Interviewer: We have a 68-residue minibinder and its target, a ComF family protein from a Planctomycetaceae bacterium.

Target sequence: MKFETVVCLGMYAGPLRKSLLSAKWSFSAVQMRSLAALLSSARFHELTDRPFDRIVPIPQHWRQRLVRNFNPASVIAHELAARLKVVCDVHSLRRIFRTRPQKRVSVTQRFANQSGALAVTHPPAVQGQRILIVDDVLTTGATCSEAARVLRAAGARACSVAVLARVLDHSA

Starting binder: NPPKELTEEERRALSIMFRERVKAYRRFLKKIKKKGGKMSKKDKKQLKNILAGFAFIILLAIKLIYNN

Folding the sequences together gives this model.
Amino acid sequence: MKFETVVCLGMYAGPLRKSLLSAKWSFSAVQMRSLAALLSSARFHELTDRPFDRIVPIPQHWRQRLVRNFNPASVIAHELAARLKVVCDVHSLRRIFRTRPQKRVSVTQRFANQSGALAVTHPPAVQGQRILIVDDVLTTGATCSEAARVLRAAGARACSVAVLARVLDHSA
Amino acid sequence: NPPKELTEEERRALSIMFRERVKAYRRFLKKIKKKGGKMSKKDKKQLKNILAGFAFIILLAIKLIYNN
């Protein structure tokens, strides 16, 4: 696990997990902003007792842009940044598409390369920084763990995560 | 944990979220009315997502009052 802590409004399992994962696709930017305001209020001490230098949203995957014309993580990050008076950095963490000659990689790696891997495009901005990574929902934590990995490799001092909700898998 | 009173900001945020869900539902009903009440597979999924949003807001409010 590449991040130290997770701040969230609540944890959801079983049928509530399914409802949350379904419902989030119907939320507007206004609703995401209201949920972020709620997160900052209800978890104020968790967000302020450990200061952060920079807030970084998970960049939207291209498939998500086909469904929504806004990035929920960015909406939440901007609201948290305003309330916490911390820099909101929507530029340093990006999704990239890496192409390799097909004869040099397996079919499985070719599909993974097309997934839009996370990369840090402006390392000086994150060097030495305590970073709060923001997403709408935390499931396995794979995306946030990858974000923390690349941010720390670029020189970030520490990474923590803020999401609206965590989703628990009972099989775990 | 004992029940807690929500802050004014928390009450306002929940109120905004609820009103936005009502707006989404009303827009959906207008769309279905224009189609003569017929719902495609995509429309049924949209309705499910809208209703799940109401359930989420109610459960979120309960979690905040009872401090989970």

How does the binder sit?

Designer: It lays two helices against a mostly helical surface. The first runs past target V30, Q31, S34 and L38, while the second covers target Y12, L16 and the stretch from S19 to F27. Every structure and binding effect here is computed from a model of the interface, and none is measured.

Interviewer: Round one is I16→T. Binder I16, in the first helix, rests on target S34. Does it gain or lose affinity?

Designer: It is predicted to lose affinity, and no reliable pose emerges. Threonine is smaller and more polar, so it probably covers that spot less well.

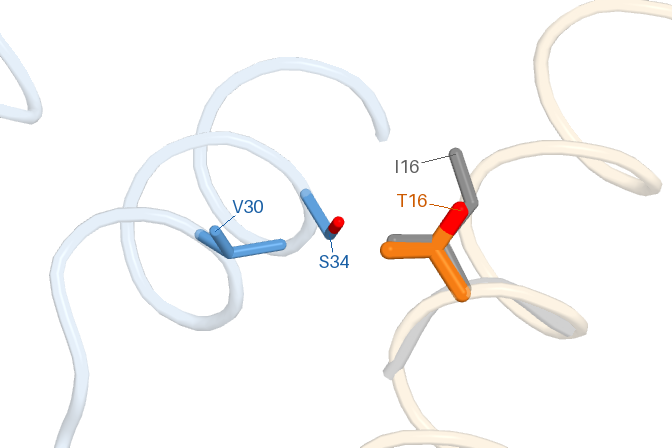
I16→T near target V30 and S34, with the old side chain gray, the new one orange and target residues blue. Only one of the repeated predictions is pictured each time, with dashes for its possible hydrogen bonds; the text goes by what most predictions agree on, which may be fewer bonds.

Interviewer: Next come A13→S and M17→D, in the same helix. A13 touches target S34 and L38. M17 lies against target S34 and L35, with a backbone hydrogen bond to Q31. Which way does affinity shift?

Designer: Sharply downward, by prediction, with no settled pose. A charge beside target L35 could be costly, though either substitution may contribute.

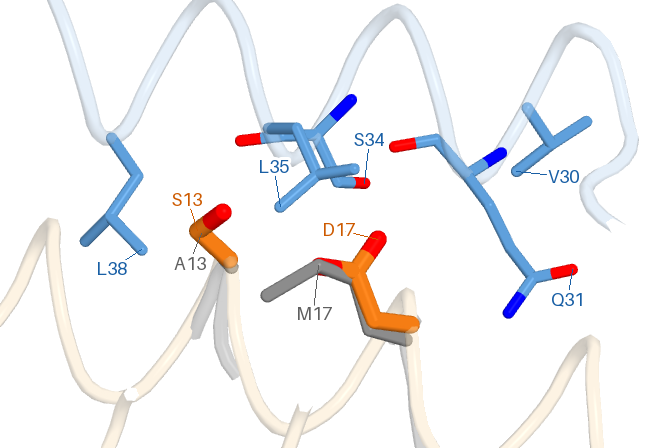
A13→S and M17→D on the earlier pose, near target Q31, S34, L35 and L38.

Interviewer: What do I16→Q and L64→Y do? I16 meets target S34, and L64, in the second helix, meets target L38.

Designer: They lower predicted affinity greatly and leave the placement uncertain. Both replace aliphatic side chains with more polar ones, but their effects can't be separated.

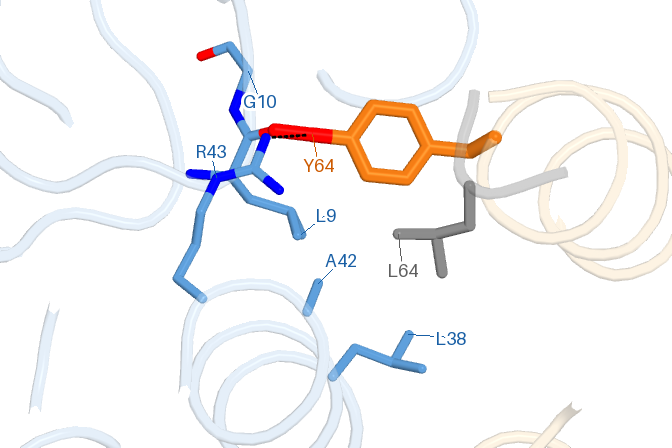
L64→Y near target L9, L38 and A42.

Interviewer: Suppose we introduce F56→A. That second-helix ring contacts target Y12, L20, F27 and L35.

Designer: Binding would probably weaken, and the model finds no dependable pose. A methyl group presumably leaves that hydrophobic patch unfilled.

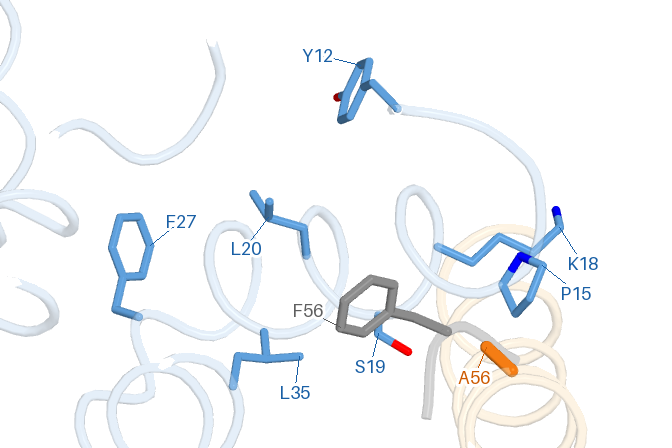
F56→A among target Y12, L20, F27 and L35.

Interviewer: Is affinity gained or lost with E20→D and R21→L? In the first helix, E20 lies on target V30 and Q31, while R21 hydrogen-bonds to target S26 and Q31 and touches F27.

Designer: A large loss is predicted, without a trustworthy pose. Aspartate has less reach and leucine's side chain cannot hydrogen-bond, so either could matter.

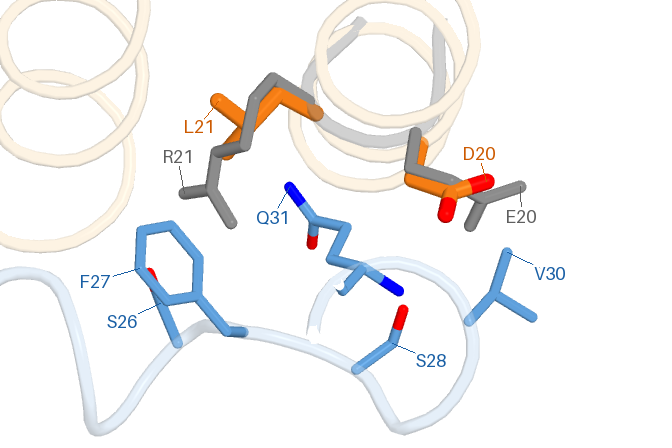
E20→D and R21→L on the earlier pose, beside target S26, F27, V30 and Q31.

Interviewer: Now E9→Q with E20→L. Binder E9, early in the first helix, forms a salt bridge with target R83, and E20 sits on target V30 and Q31. Which direction?

Designer: Far downward in the prediction, with the pose unresolved. Two negative charges disappear together, so I can't blame just one.

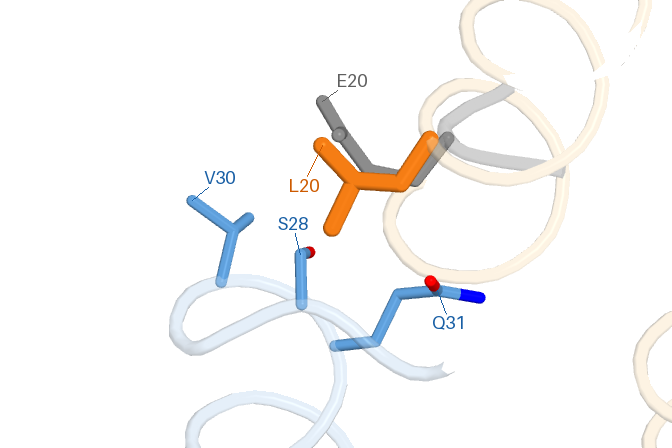
E20→L on the earlier pose, near target S28, V30 and Q31.

Interviewer: What do K4→R and K63→H do? K4 is in a loop with no lasting target contact. K63, in the second helix, touches target Y12 and hydrogen-bonds to the backbone of target M11.

Designer: They raise predicted affinity, and this becomes the working design. R4 stays uninvolved, while H63 gives up the hydrogen bond and lies against target Y12 and L16. Binder E20 also gains a hydrogen bond to target S28. The ring may suit that nonpolar patch, although neither substitution appears alone.

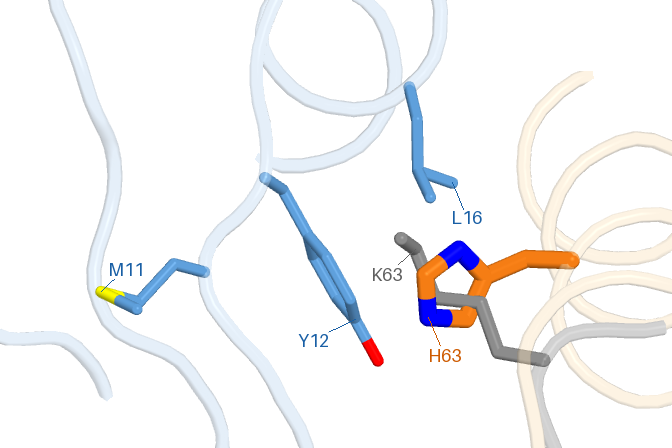
K63→H beside target M11, Y12 and L16.

Interviewer: Suppose we add L60→I. This second-helix leucine now only grazes target Y12, L16 and L35.

Designer: Binding would likely weaken. Isoleucine merely brushes target L9, Y12, L35 and L38, and binder N49 and A52 lose packing against target S22. Branching near the backbone may shift how the helix sits.

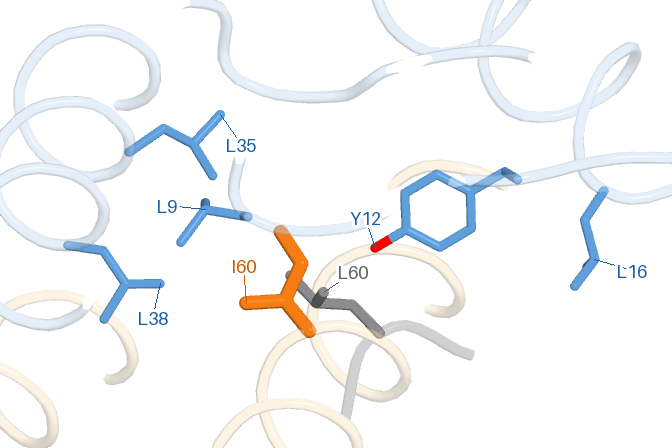
L60→I among target L9, Y12, L16, L35 and L38.

Interviewer: Its neighbor L59 rests on target P15 and L16. Does L59→V gain or lose affinity?

Designer: It loses affinity in the model. Valine keeps target L16 but not P15, probably because it is too short to span both.

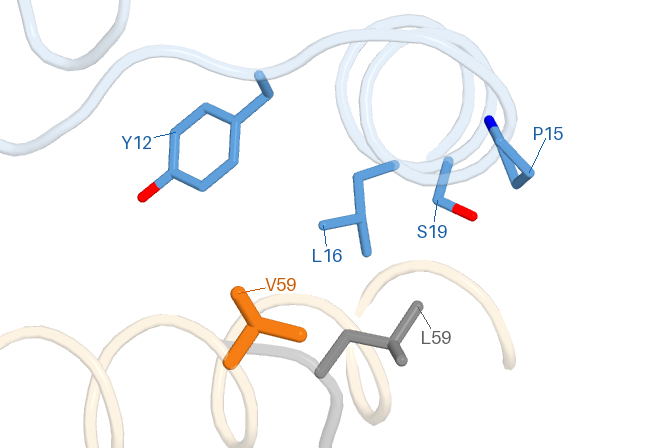
L59→V near target P15 and L16.

Interviewer: Which way do A52→L and F56→I move things? In the second helix, A52 faces target S22 and A23, and F56 now contacts target L16, S19, L20 and F27.

Designer: Predicted affinity falls steeply, and no pose is convincing. Leucine may crowd a tight spot, isoleucine may fail to fill the ring's space, or both.

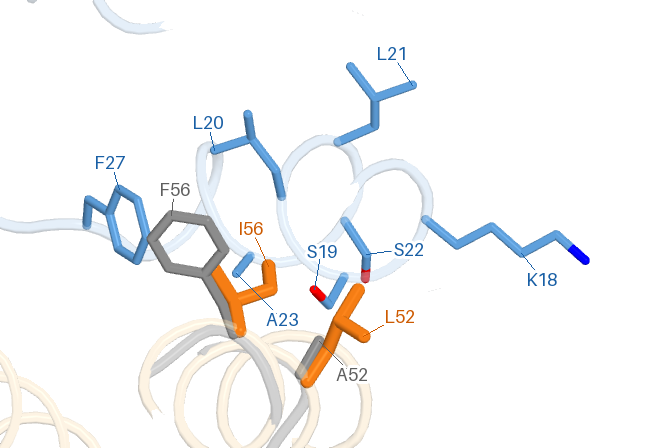
A52→L and F56→I on the earlier pose, near target S19, L20, S22, A23 and F27.

Interviewer: What about E9→Q with R21→K? E9 pairs with target R83, and R21 hydrogen-bonds to target S26 and Q31.

Designer: They lower computed affinity substantially. Q9 trades the salt bridge for a hydrogen bond to target S41. K21 holds target S26 but loses Q31, and binder E20 lets go of target S28. That thinner polar network may be responsible, though the two substitutions are confounded.

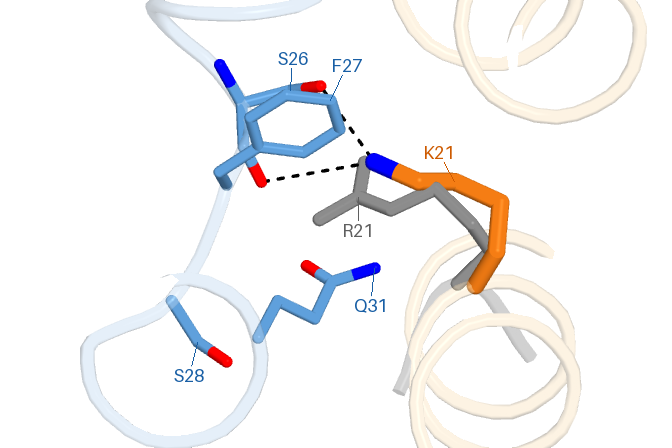
R21→K near target S26, S28 and Q31.

Interviewer: Suppose L59→Y goes in, where leucine covers target P15 and L16.

Designer: Binding would probably weaken. Tyrosine contacts target Y12 and leaves both former partners. As with valine, the inference is that leucine fits this spot better.

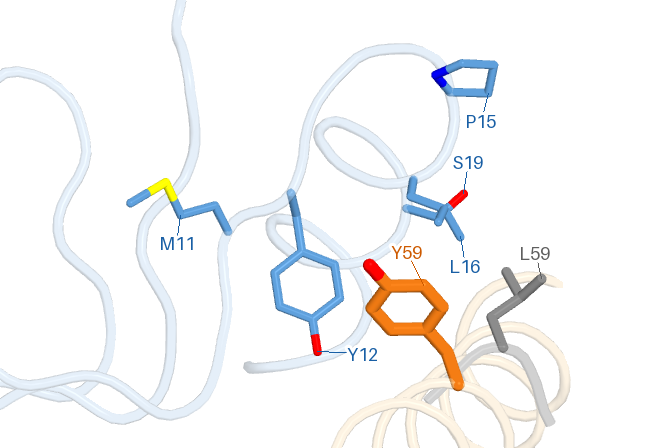
L59→Y near target Y12, P15 and L16.

Interviewer: Does R21→Q alone gain or lose affinity? The arginine bonds to target Q31 and to both side chain and backbone of target S26.

Designer: It gains a great deal of predicted affinity and becomes the working design. Glutamine drops the backbone bond, keeps bonds to target S26 and Q31, and packs against F27. Binder M17 also reaches target F27 and regains its backbone bond to Q31. A compact neutral amide seems to bridge this site better than a long, positive side chain.

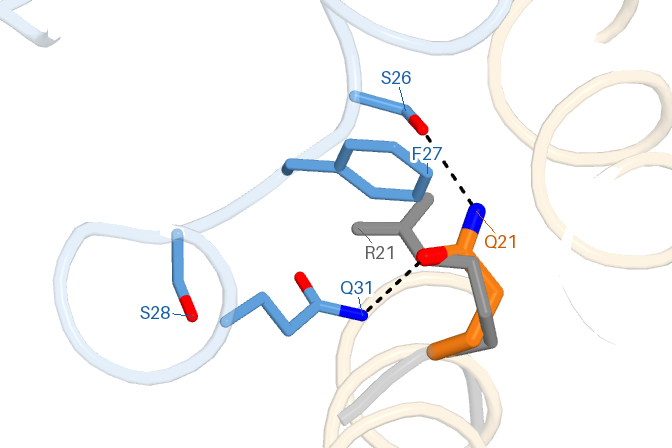
R21→Q beside target S26, F27 and Q31.

Interviewer: Next, E20→Q and I50→G. E20 bonds to target S28 and lies on V30 and Q31, while I50, in the second helix, skims target S26. Which direction?

Designer: Strongly downward, as modelled. Q20 keeps the packing but loses target S28, G50 makes no stable contact, and binder Q21 loses its bond to target S26. Glutamine may be a poorer hydrogen-bond acceptor than glutamate, and glycine may loosen the helix.

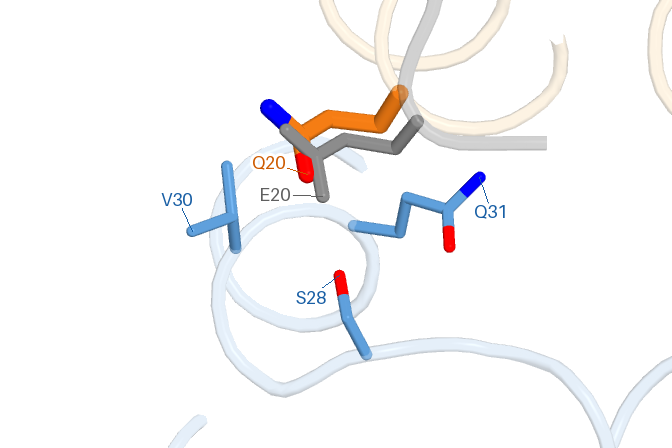
E20→Q near target S28, V30 and Q31.

Interviewer: What do N49→W and L60→M do? N49, in the second helix, hydrogen-bonds to target S22 and has a backbone bond to S26. L60 only just reaches target L35 and L38.

Designer: They raise predicted affinity, and both are carried forward. W49 loses the bond to target S22 but keeps the one to S26 and spreads across S22, W25 and V67. M60 settles on target L35. Added nonpolar contact plausibly outweighs the losses, including binder E9's salt bridge, but the credit belongs to the pair.

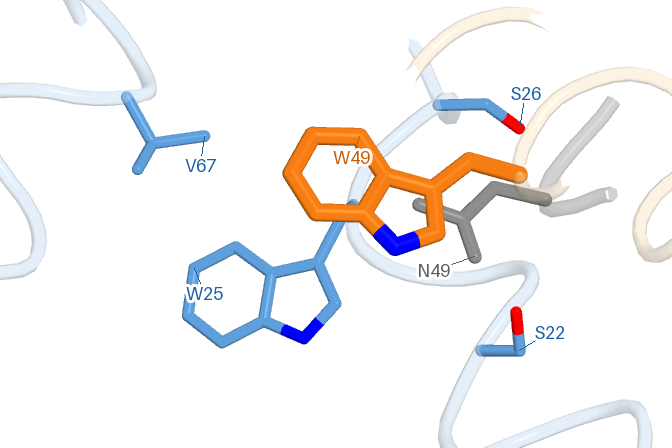
N49→W among target S22, W25, S26 and V67.

Interviewer: Suppose E20→N is introduced, at the glutamate touching target S28, V30 and Q31.

Designer: Binding would likely weaken greatly, with no reliable pose. Asparagine is shorter and neutral. Every variant replacing E20 ranks far lower, suggesting that both reach and charge count, though only this one isolates the position.

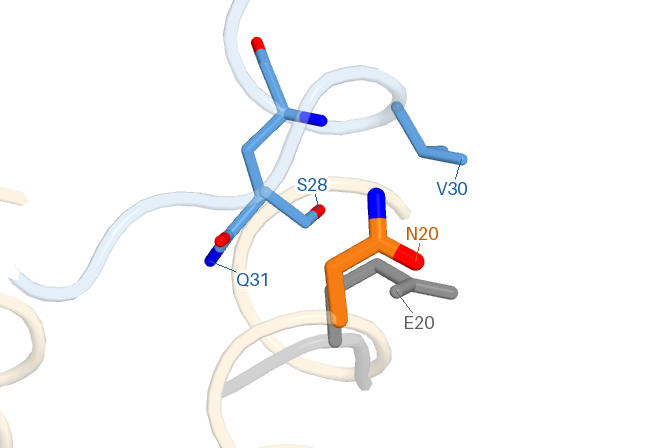
E20→N on the earlier pose, near target S28, V30 and Q31.

Interviewer: Does I16→N gain or lose affinity? The isoleucine lies against target S34.

Designer: A heavy loss is expected. Asparagine hardly reaches target S34, and binder F56 loses target Y12 and L16. Together with the threonine and glutamine variants, this suggests a preference for nonpolar bulk, even opposite a serine.

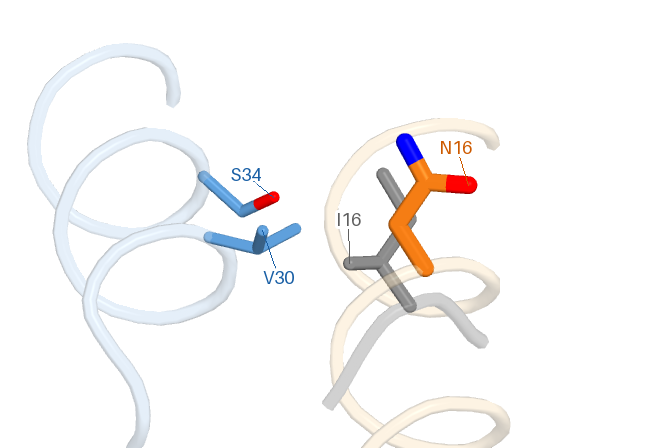
I16→N near target V30 and S34.

Interviewer: Which way does A52→I shift affinity? The alanine sits against target S22 and A23.

Designer: Far downward, by prediction. Isoleucine keeps both and adds target S19, but binder E10 and A13 come away from target L38. Extra bulk probably levers the binder out of position, which would also fit the leucine variant.

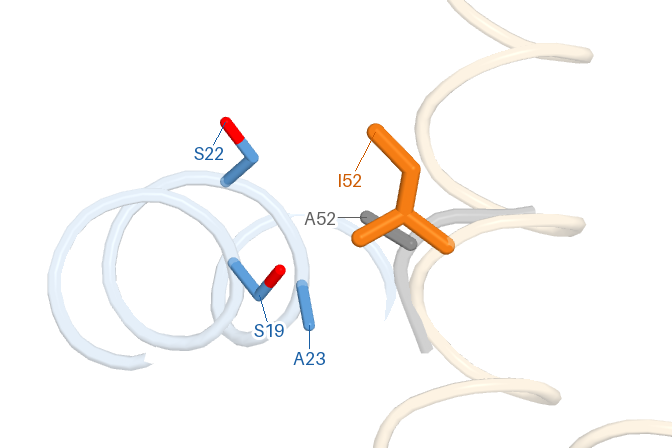
A52→I against target S19, S22 and A23.

Interviewer: What do E9→D and M17→L do? E9 now just brushes target L38 and S41. M17 contacts target F27, Q31 and L35, with its backbone bond to Q31.

Designer: They lower predicted affinity. D9 only grazes target R83. L17 keeps target Q31 and L35 but swaps F27 for S34, and the second helix loses contact with target P15 and S19. Methionine's flexible reach may fit better, though D9 could contribute.

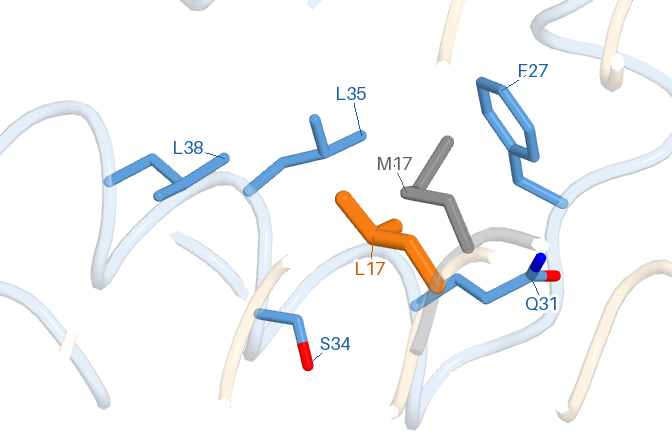
M17→L among target F27, Q31, S34 and L35.

Interviewer: Which design comes out best overall?

Designer: The one carrying K4→R, R21→Q, N49→W, L60→M and K63→H. Its interface is confidently modelled, and it is predicted to bind far better than the start.

Final binder: NPPRELTEEERRALSIMFREQVKAYRRFLKKIKKKGGKMSKKDKKQLKWILAGFAFIILMAIHLIYNN

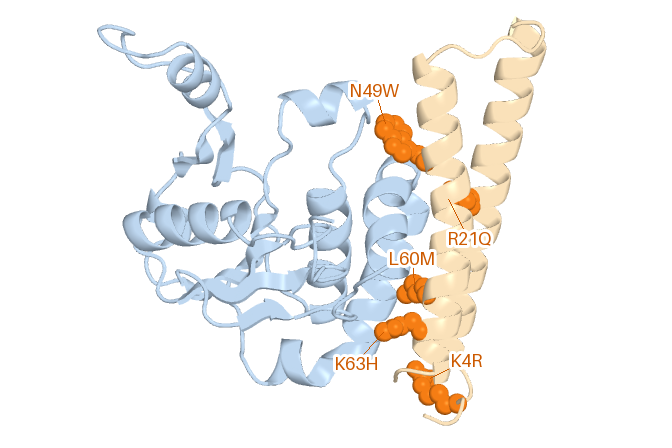
The final complex, with the target pale blue, the binder pale orange and side chains that differ from the start as orange spheres.

Interviewer: So what does this target want from a binder?

Designer: On the first helix, the predictions favor nonpolar I16 against target S34 and flexible M17 between target F27 and L35. Beside them, they favor a long acidic E20 reaching target S28 and a neutral Q21 bridging target S26 and Q31.

On the second helix, they favor tiny A52 against target S22 and A23, aromatic F56 in the patch around target L20 and F27, and L59 across target P15 and L16. W49 by target W25, M60 on target L35 and H63 on target Y12 are favored too, though each is supported only as part of a pair. The salt bridge to target R83 appears dispensable.

The predictions argue against polar residues at binder position 16, a shorter or neutral residue at 20, bulk at 52, removing the ring at 56, and branching near the backbone at 59 or 60.